The target is Doc (death on curing) toxin from Leptolyngbyaceae, possibly a single domain of it: MFEVIWLPVALDDLDRQFDFLNEKNADAADRAVRAILNASASLSNAPERGLLIPNTDQRKLRVFFGKYGYMLYYRIENQQVFILRVHHGREQRL

The starting binder is a nanobody: QVQLQESGGGLVQAGSSLRLACAATGSVVGIGRAGWYRQAPGKQRGMVAIIRRDGSTGYADSVKGRFTISRDNAKNTVYLQMNSLKPEDTATYYCHAFLQILSNGVVLHEPYWGQGTQVTVSS

Folding the sequences together gives this model.
Amino acid sequence: MFEVIWLPVALDDLDRQFDFLNEKNADAADRAVRAILNASASLSNAPERGLLIPNTDQRKLRVFFGKYGYMLYYRIENQQVFILRVHHGREQRL
Amino acid sequence: QVQLQESGGGLVQAGSSLRLACAATGSVVGIGRAGWYRQAPGKQRGMVAIIRRDGSTGYADSVKGRFTISRDNAKNTVYLQMNSLKPEDTATYYCHAFLQILSNGVVLHEPYWGQGTQVTVSS
Repeated sequence: MFEVIWLPVALDDLDRQFDFLNEKNADAADRAVRAILNASASLSNAPERGLLIPNTDQRKLRVFFGKYGYMLYYRIENQQVFILRVHHGREQRL
Repeated sequence: QVQLQESGGGLVQAGSSLRLACAATGSVVGIGRAGWYRQAPGKQRGMVAIIRRDGSTGYADSVKGRFTISRDNAKNTVYLQMNSLKPEDTATYYCHAFLQILSNGVVLHEPYWGQGTQVTVSS
């Protein structure tokens, strides 16, 4: 099992995603954050299932939620998964 | 069991002050981003005040200058000081926080809502 570790900048990203939705719908904000946290926790098993970003050691994993969802950016090192960023689907780069 | 519990609500006259507390209990090792929200009957739950991981704060326009949010990391507690209360402040007040919890030797970052505390302001 891999240990999943959130970097401070990724926690800031998560807070920002919660704040944005919570202005509109608190229940949706709770569900979105839970979906993101569940997806990150799933990386403790089979962390290589996210798409490798070309010419980097980083991977991305789609989080399905609502119309656009979210993208988790992470890397794997020494039996650990480091969560680097969380982007909303409309904000993600291709 | 990790929980957030609000306290400090009650019935007061307009112009009075109240201090709400939101205590995190259980295997909690820290509080990150937290906030106070309120919901009056027939309305959506709305943000009142937030305190971010870095300690910066934000307030709804309707409470600026009257309400102050703070966090005591030693007590794992978030506070809302409410001054110059108005009948329009009548609502159930909820706290929300991202808690750092210890589970099987690992620190997790998890969101929690409290159960709510009633604040009633009479004219």

The site is mostly helical. It combines hydrophobic target residues (W6, L11, L14, F18, V33, L37) with acidic ones (D12, D15, D19, D27, D30), the amide N22 and the basic R34. Numbering runs sequentially along each chain and follows no antibody scheme. All structures and effects described here are computed predictions for the interface, not measurements. Each variant is compared with the parent sequence, the best design up to that point.

## Variant 1: H96A

In the binder's CDR3, H96 rests against target F18, and H96A cuts its ring back to a methyl group. The variant is expected to be a much weaker binder. No reliable complex is predicted, so we can only infer that alanine is too small to replace the contact between the rings.

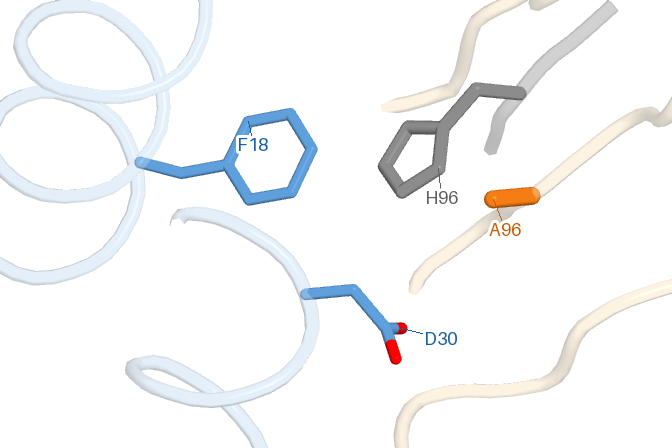
H96A near target F18 and D30, with the old side chain gray, the new one orange and target residues blue. Only one of the repeated predictions is pictured each time, with dashes for its possible hydrogen bonds; the description keeps to bonds found in a majority of the models.

## Variant 2: R53N

R53N replaces a CDR2 arginine that lies against target L11 and forms a salt bridge with D12. Predicted binding is essentially unchanged, and the parent sequence stays. The asparagine gives up both contacts but hydrogen-bonds to target D15, which plausibly compensates.

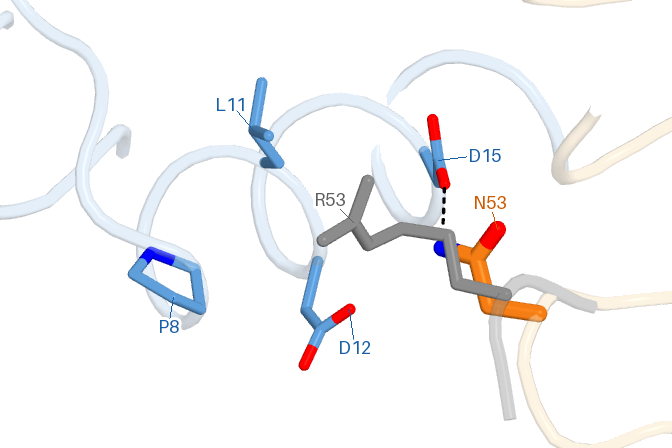
R53N beside target P8, L11, D12 and D15.

## Variant 3: R53E+H96T

R53E reverses the charge next to target L11 and D12, while H96T removes the ring that meets F18. Together they are expected to give a much weaker binder, with no dependable placement on the target. Glutamate may be repelled by D12 and threonine may cover F18 poorly, but their effects cannot be separated.

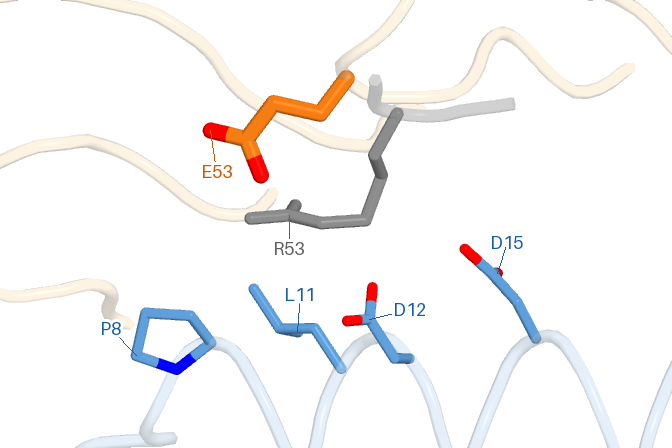
R53E with target P8, L11, D12 and D15.

## Variant 4: R53I

R53I puts a branched hydrocarbon where arginine touches target L11 and pairs with D12. A weaker binder is expected. Isoleucine keeps the L11 contact, and binder F98 gains one with target D15, but the salt bridge is gone. Since asparagine is tolerated, position 53 probably needs a polar link to the acidic patch more than a positive charge as such.

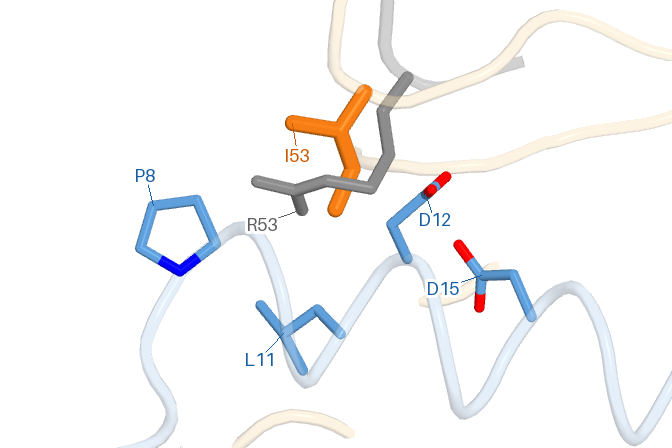
R53I among target P8, L11, D12 and D15.

## Variant 5: F98Y+H109L

In CDR3, F98Y adds a hydroxyl to a ring that contacts target L14, F18 and V33, and H109L replaces a histidine touching L11. This pair is expected to bind more weakly. The bound arrangement is uncertain. Burying a hydroxyl among hydrophobic residues could be costly, as could losing the histidine ring.

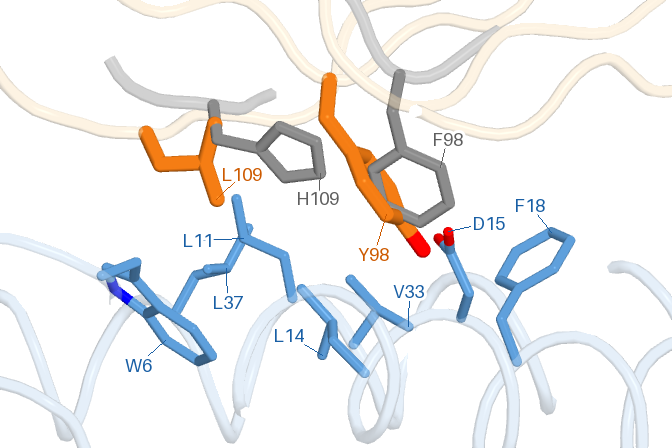
F98Y+H109L with target W6, L11, L14, D15, F18, V33 and L37.

## Variant 6: R52Y+F98I

R52Y changes a CDR2 residue with no consistent target contact, and F98I shrinks the side chain that meets target L14, F18 and V33. The result is expected to be a stronger binder and becomes the parent sequence.

Y52 lies against target D15 and D19 and hydrogen-bonds to D19, while I98 retains only V33. Elsewhere, binder Y37 reaches target A26, binder R45 forms a salt bridge with D27, and binder H96 hydrogen-bonds to D30. The tyrosine may add an anchor and the smaller isoleucine may let the nanobody settle differently, but neither can be credited alone.

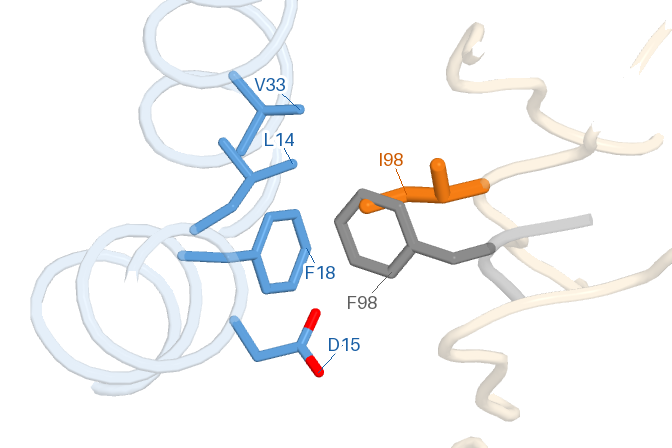
F98I facing target L14, D15, F18 and V33.

## Variant 7: Q100K

Q100K adds a positive charge at a CDR3 position that makes no lasting contact with the target. We expect a stronger binder, and the replacement is carried forward. Lysine finds no steady partner either, and binder P111 loses its contact with target L37, so the contacts do not explain the gain. Longer-range attraction to the acidic site is one possibility.

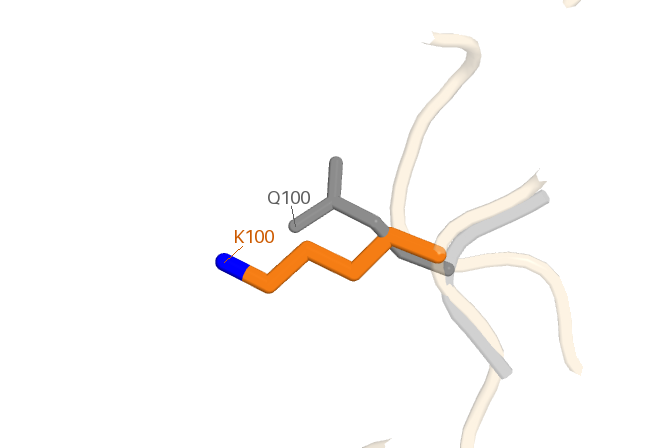
Q100K, with no target residue near enough to be drawn.

## Variant 8: P111R

P111 in CDR3 sits against target V33 and R34, and its backbone hydrogen-bonds to R34. With P111R, the nanobody is expected to be a far weaker binder, and it cannot be placed reliably. Proline probably holds the loop in shape, whereas arginine is flexible, bulky and of the same charge as R34.

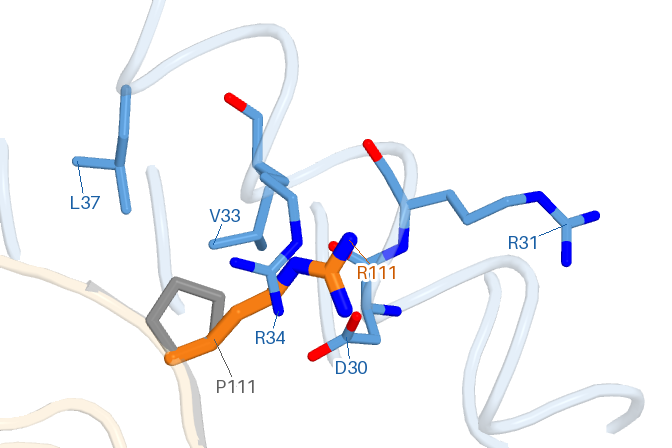
P111R laid onto the parent's pose, near target D30, R31, V33, R34 and L37.

## Variant 9: R33F+Y52N

R33F replaces a CDR1 arginine that touches target D15 and F18 and forms a salt bridge with D19, and Y52N shortens the residue spanning D15 and D19. A much weaker binder is expected, and no convincing complex emerges. Both replacements alter partners of the same two aspartates, so either or both could be responsible.

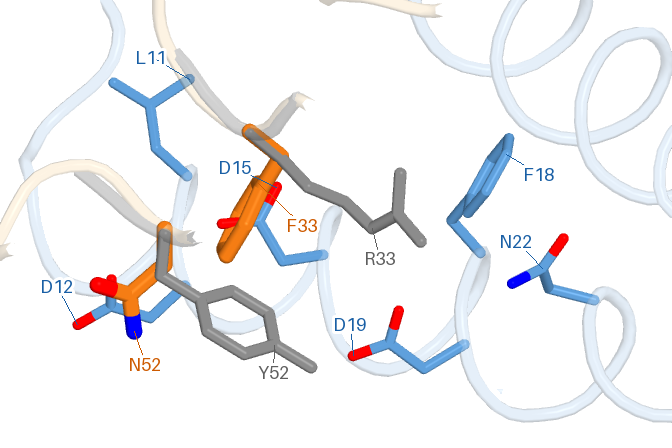
R33F+Y52N laid onto the parent's pose, with target L11, D12, D15, F18, D19 and N22.

## Variant 10: Y52W

Y52W enlarges the aromatic side chain that rests on target D15 and hydrogen-bonds to D19. This variant is expected to bind far more weakly. Its contacts cannot be assigned with confidence. Tryptophan lacks the hydroxyl and may be too broad for the space, suggesting that aromatic character alone is insufficient.

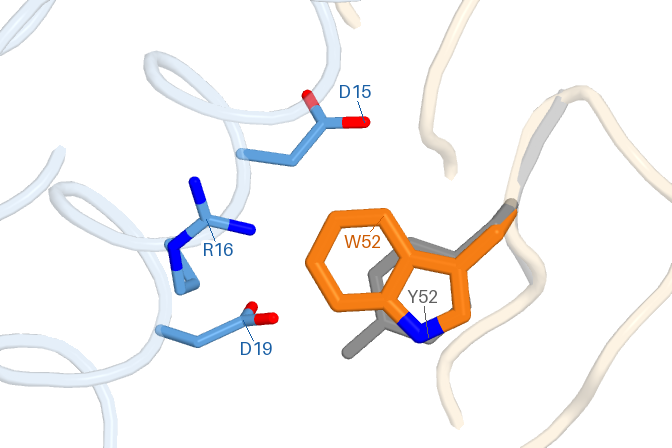
Y52W superimposed on the parent's pose, beside target D15, R16 and D19.

## Variant 11: I50Q

I50 in CDR2 only grazes target D19 and N22, and I50Q makes it polar. The variant is expected to be a stronger binder, so it becomes the parent sequence. Glutamine brushes the same residues just as lightly, leaving the gain unexplained by contacts. An amide may simply suit these polar surroundings better than a hydrocarbon.

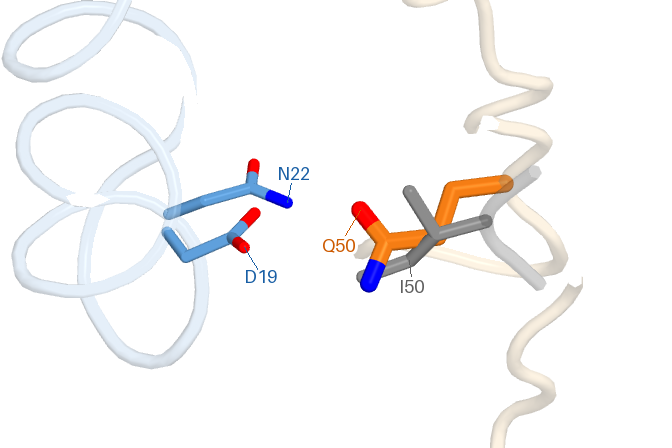
I50Q next to target D19 and N22.

## Variant 12: H96S

Binder H96 now touches both F18 and D30 of the target and hydrogen-bonds to D30. H96S substitutes a small polar side chain. The expectation is a much weaker binder, without a well-defined complex. Serine can form hydrogen bonds but is probably too short to serve both partners.

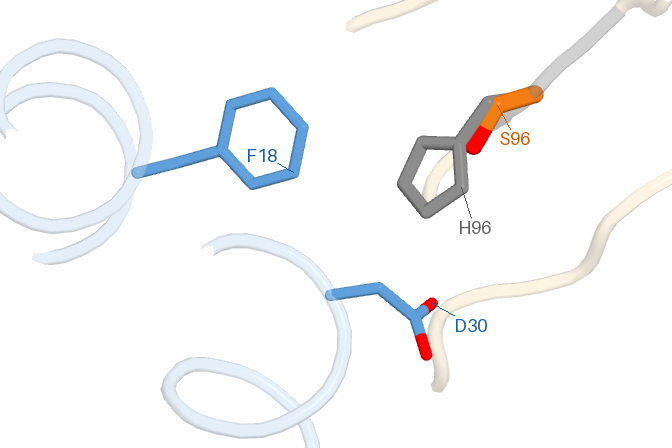
H96S laid onto the parent's pose, with target F18 and D30.

## Variant 13: Y52S

Y52S keeps a hydroxyl but removes the ring that lies against target D15 and D19. It is expected to make a weaker binder. Serine only skims the two aspartates and makes no hydrogen bond to D19. Binder Q50 gains a hydrogen bond to target N22, while binder H96 loses its packing against D30. The tyrosine ring likely supplies both contact surface and reach for its hydroxyl.

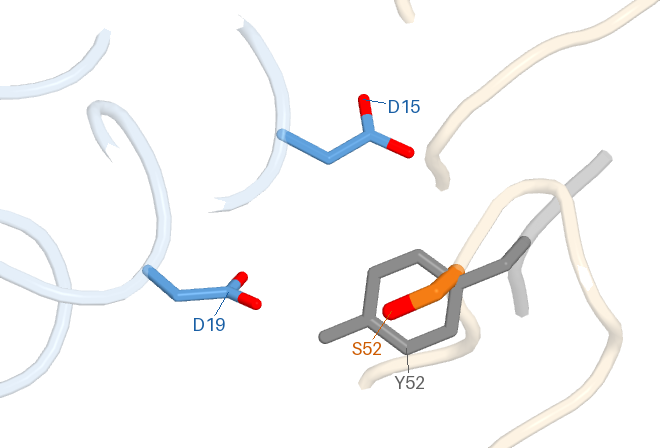
Y52S opposite target D15 and D19.

## Variant 14: R33V

In the current parent sequence, R33 lies against target D15 and F18, though its salt bridge to D19 is no longer seen. R33V makes this residue short and neutral. A far weaker binder is expected, with no trustworthy bound structure. Valine probably lacks the length to cover both residues, and it removes a positive charge from beside the acidic patch.

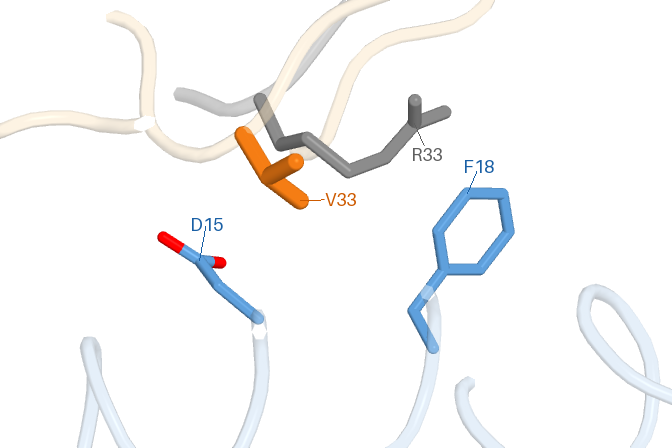
R33V near target D15 and F18.

## Variant 15: H96K

H96K puts a flexible, charged chain in place of the ring that contacts target F18 and hydrogen-bonds to D30. Although lysine could in principle pair with D30, the variant is expected to be a much weaker binder, and its placement is unresolved. Taken with alanine and serine, this suggests that the position depends on histidine's flat, polar ring.

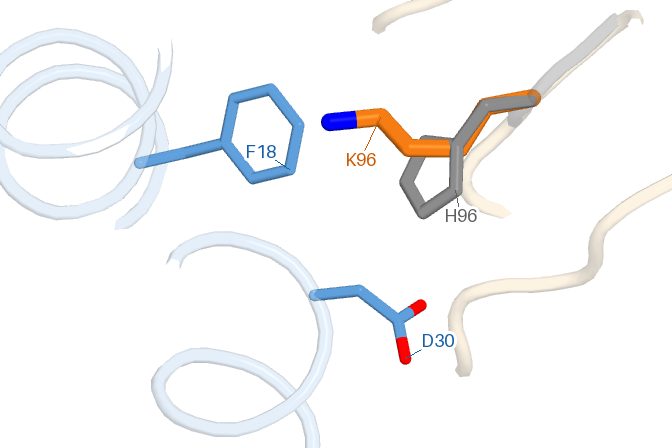
H96K superimposed on the parent's pose, with target F18 and D30.

## Variant 16: I98F+L108F

In CDR3, I98F restores phenylalanine where isoleucine touches target V33, and L108F enlarges a residue that scarcely reaches A41. The combination is expected to be a weaker binder and is not kept.

F98 again meets target L14, F18 and V33, while F108 has no stable partner. Binder R53 gains a salt bridge to D15, and binder P111 regains L37. However, binder Y52, H96 and H109 lose their packing against target D15, D30 and L37, respectively. The added bulk may shift the interface, though neither replacement can be blamed alone.

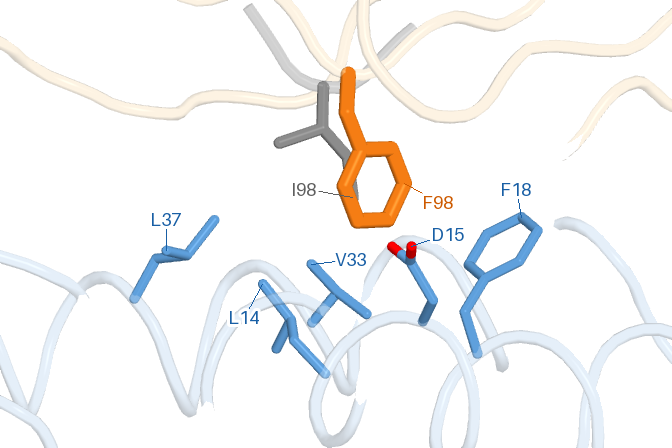
I98F with target L14, D15, F18, V33 and L37.

## The final design and what the target favors

The best design carries I50Q+R52Y+F98I+Q100K: QVQLQESGGGLVQAGSSLRLACAATGSVVGIGRAGWYRQAPGKQRGMVAQIYRDGSTGYADSVKGRFTISRDNAKNTVYLQMNSLKPEDTATYYCHAILKILSNGVVLHEPYWGQGTQVTVSS

It is expected to be a much stronger binder than the starting nanobody, and its interface is predicted with confidence.

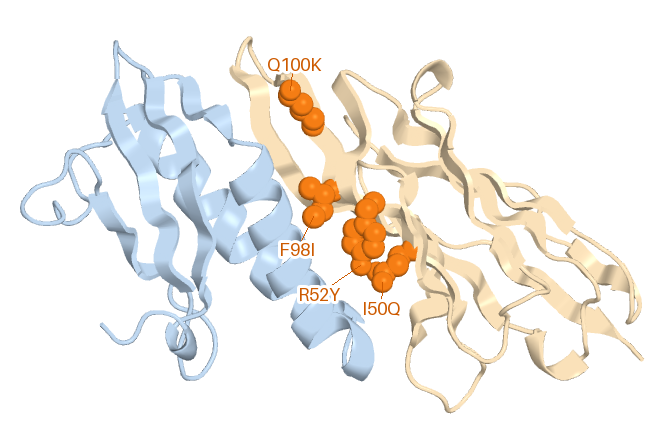
The whole final complex, with the target pale blue, the binder pale orange and side chains that differ from the start as orange spheres.

The predictions favor keeping binder H96, whose ring serves target F18 and D30, the long R33 across D15 and F18, and the rigid P111 against V33 and R34. Along the acidic patch, they favor tyrosine at binder position 52 and a hydrogen-bond donor, arginine or asparagine, at 53. A polar Q50 and a positive K100 are also preferred, despite little or no direct contact. Isoleucine at 98 fits against target V33, although its own contribution is never isolated.

Other binder residues complete the modelled interface. H109 touches target W6, L11 and L37. In the framework, which is never varied, Y37 hydrogen-bonds to target N22, R45 pairs with D27, and W113 covers A26 and D30.

The predictions argue against small residues or lysine at binder position 96, valine at 33, arginine at 111, isoleucine at 53, and tryptophan or serine at 52. Overall, they favor side chains that pack closely while offering a polar group to the target's aspartates, and they suggest that added charge or bulk cannot make up for a poor fit.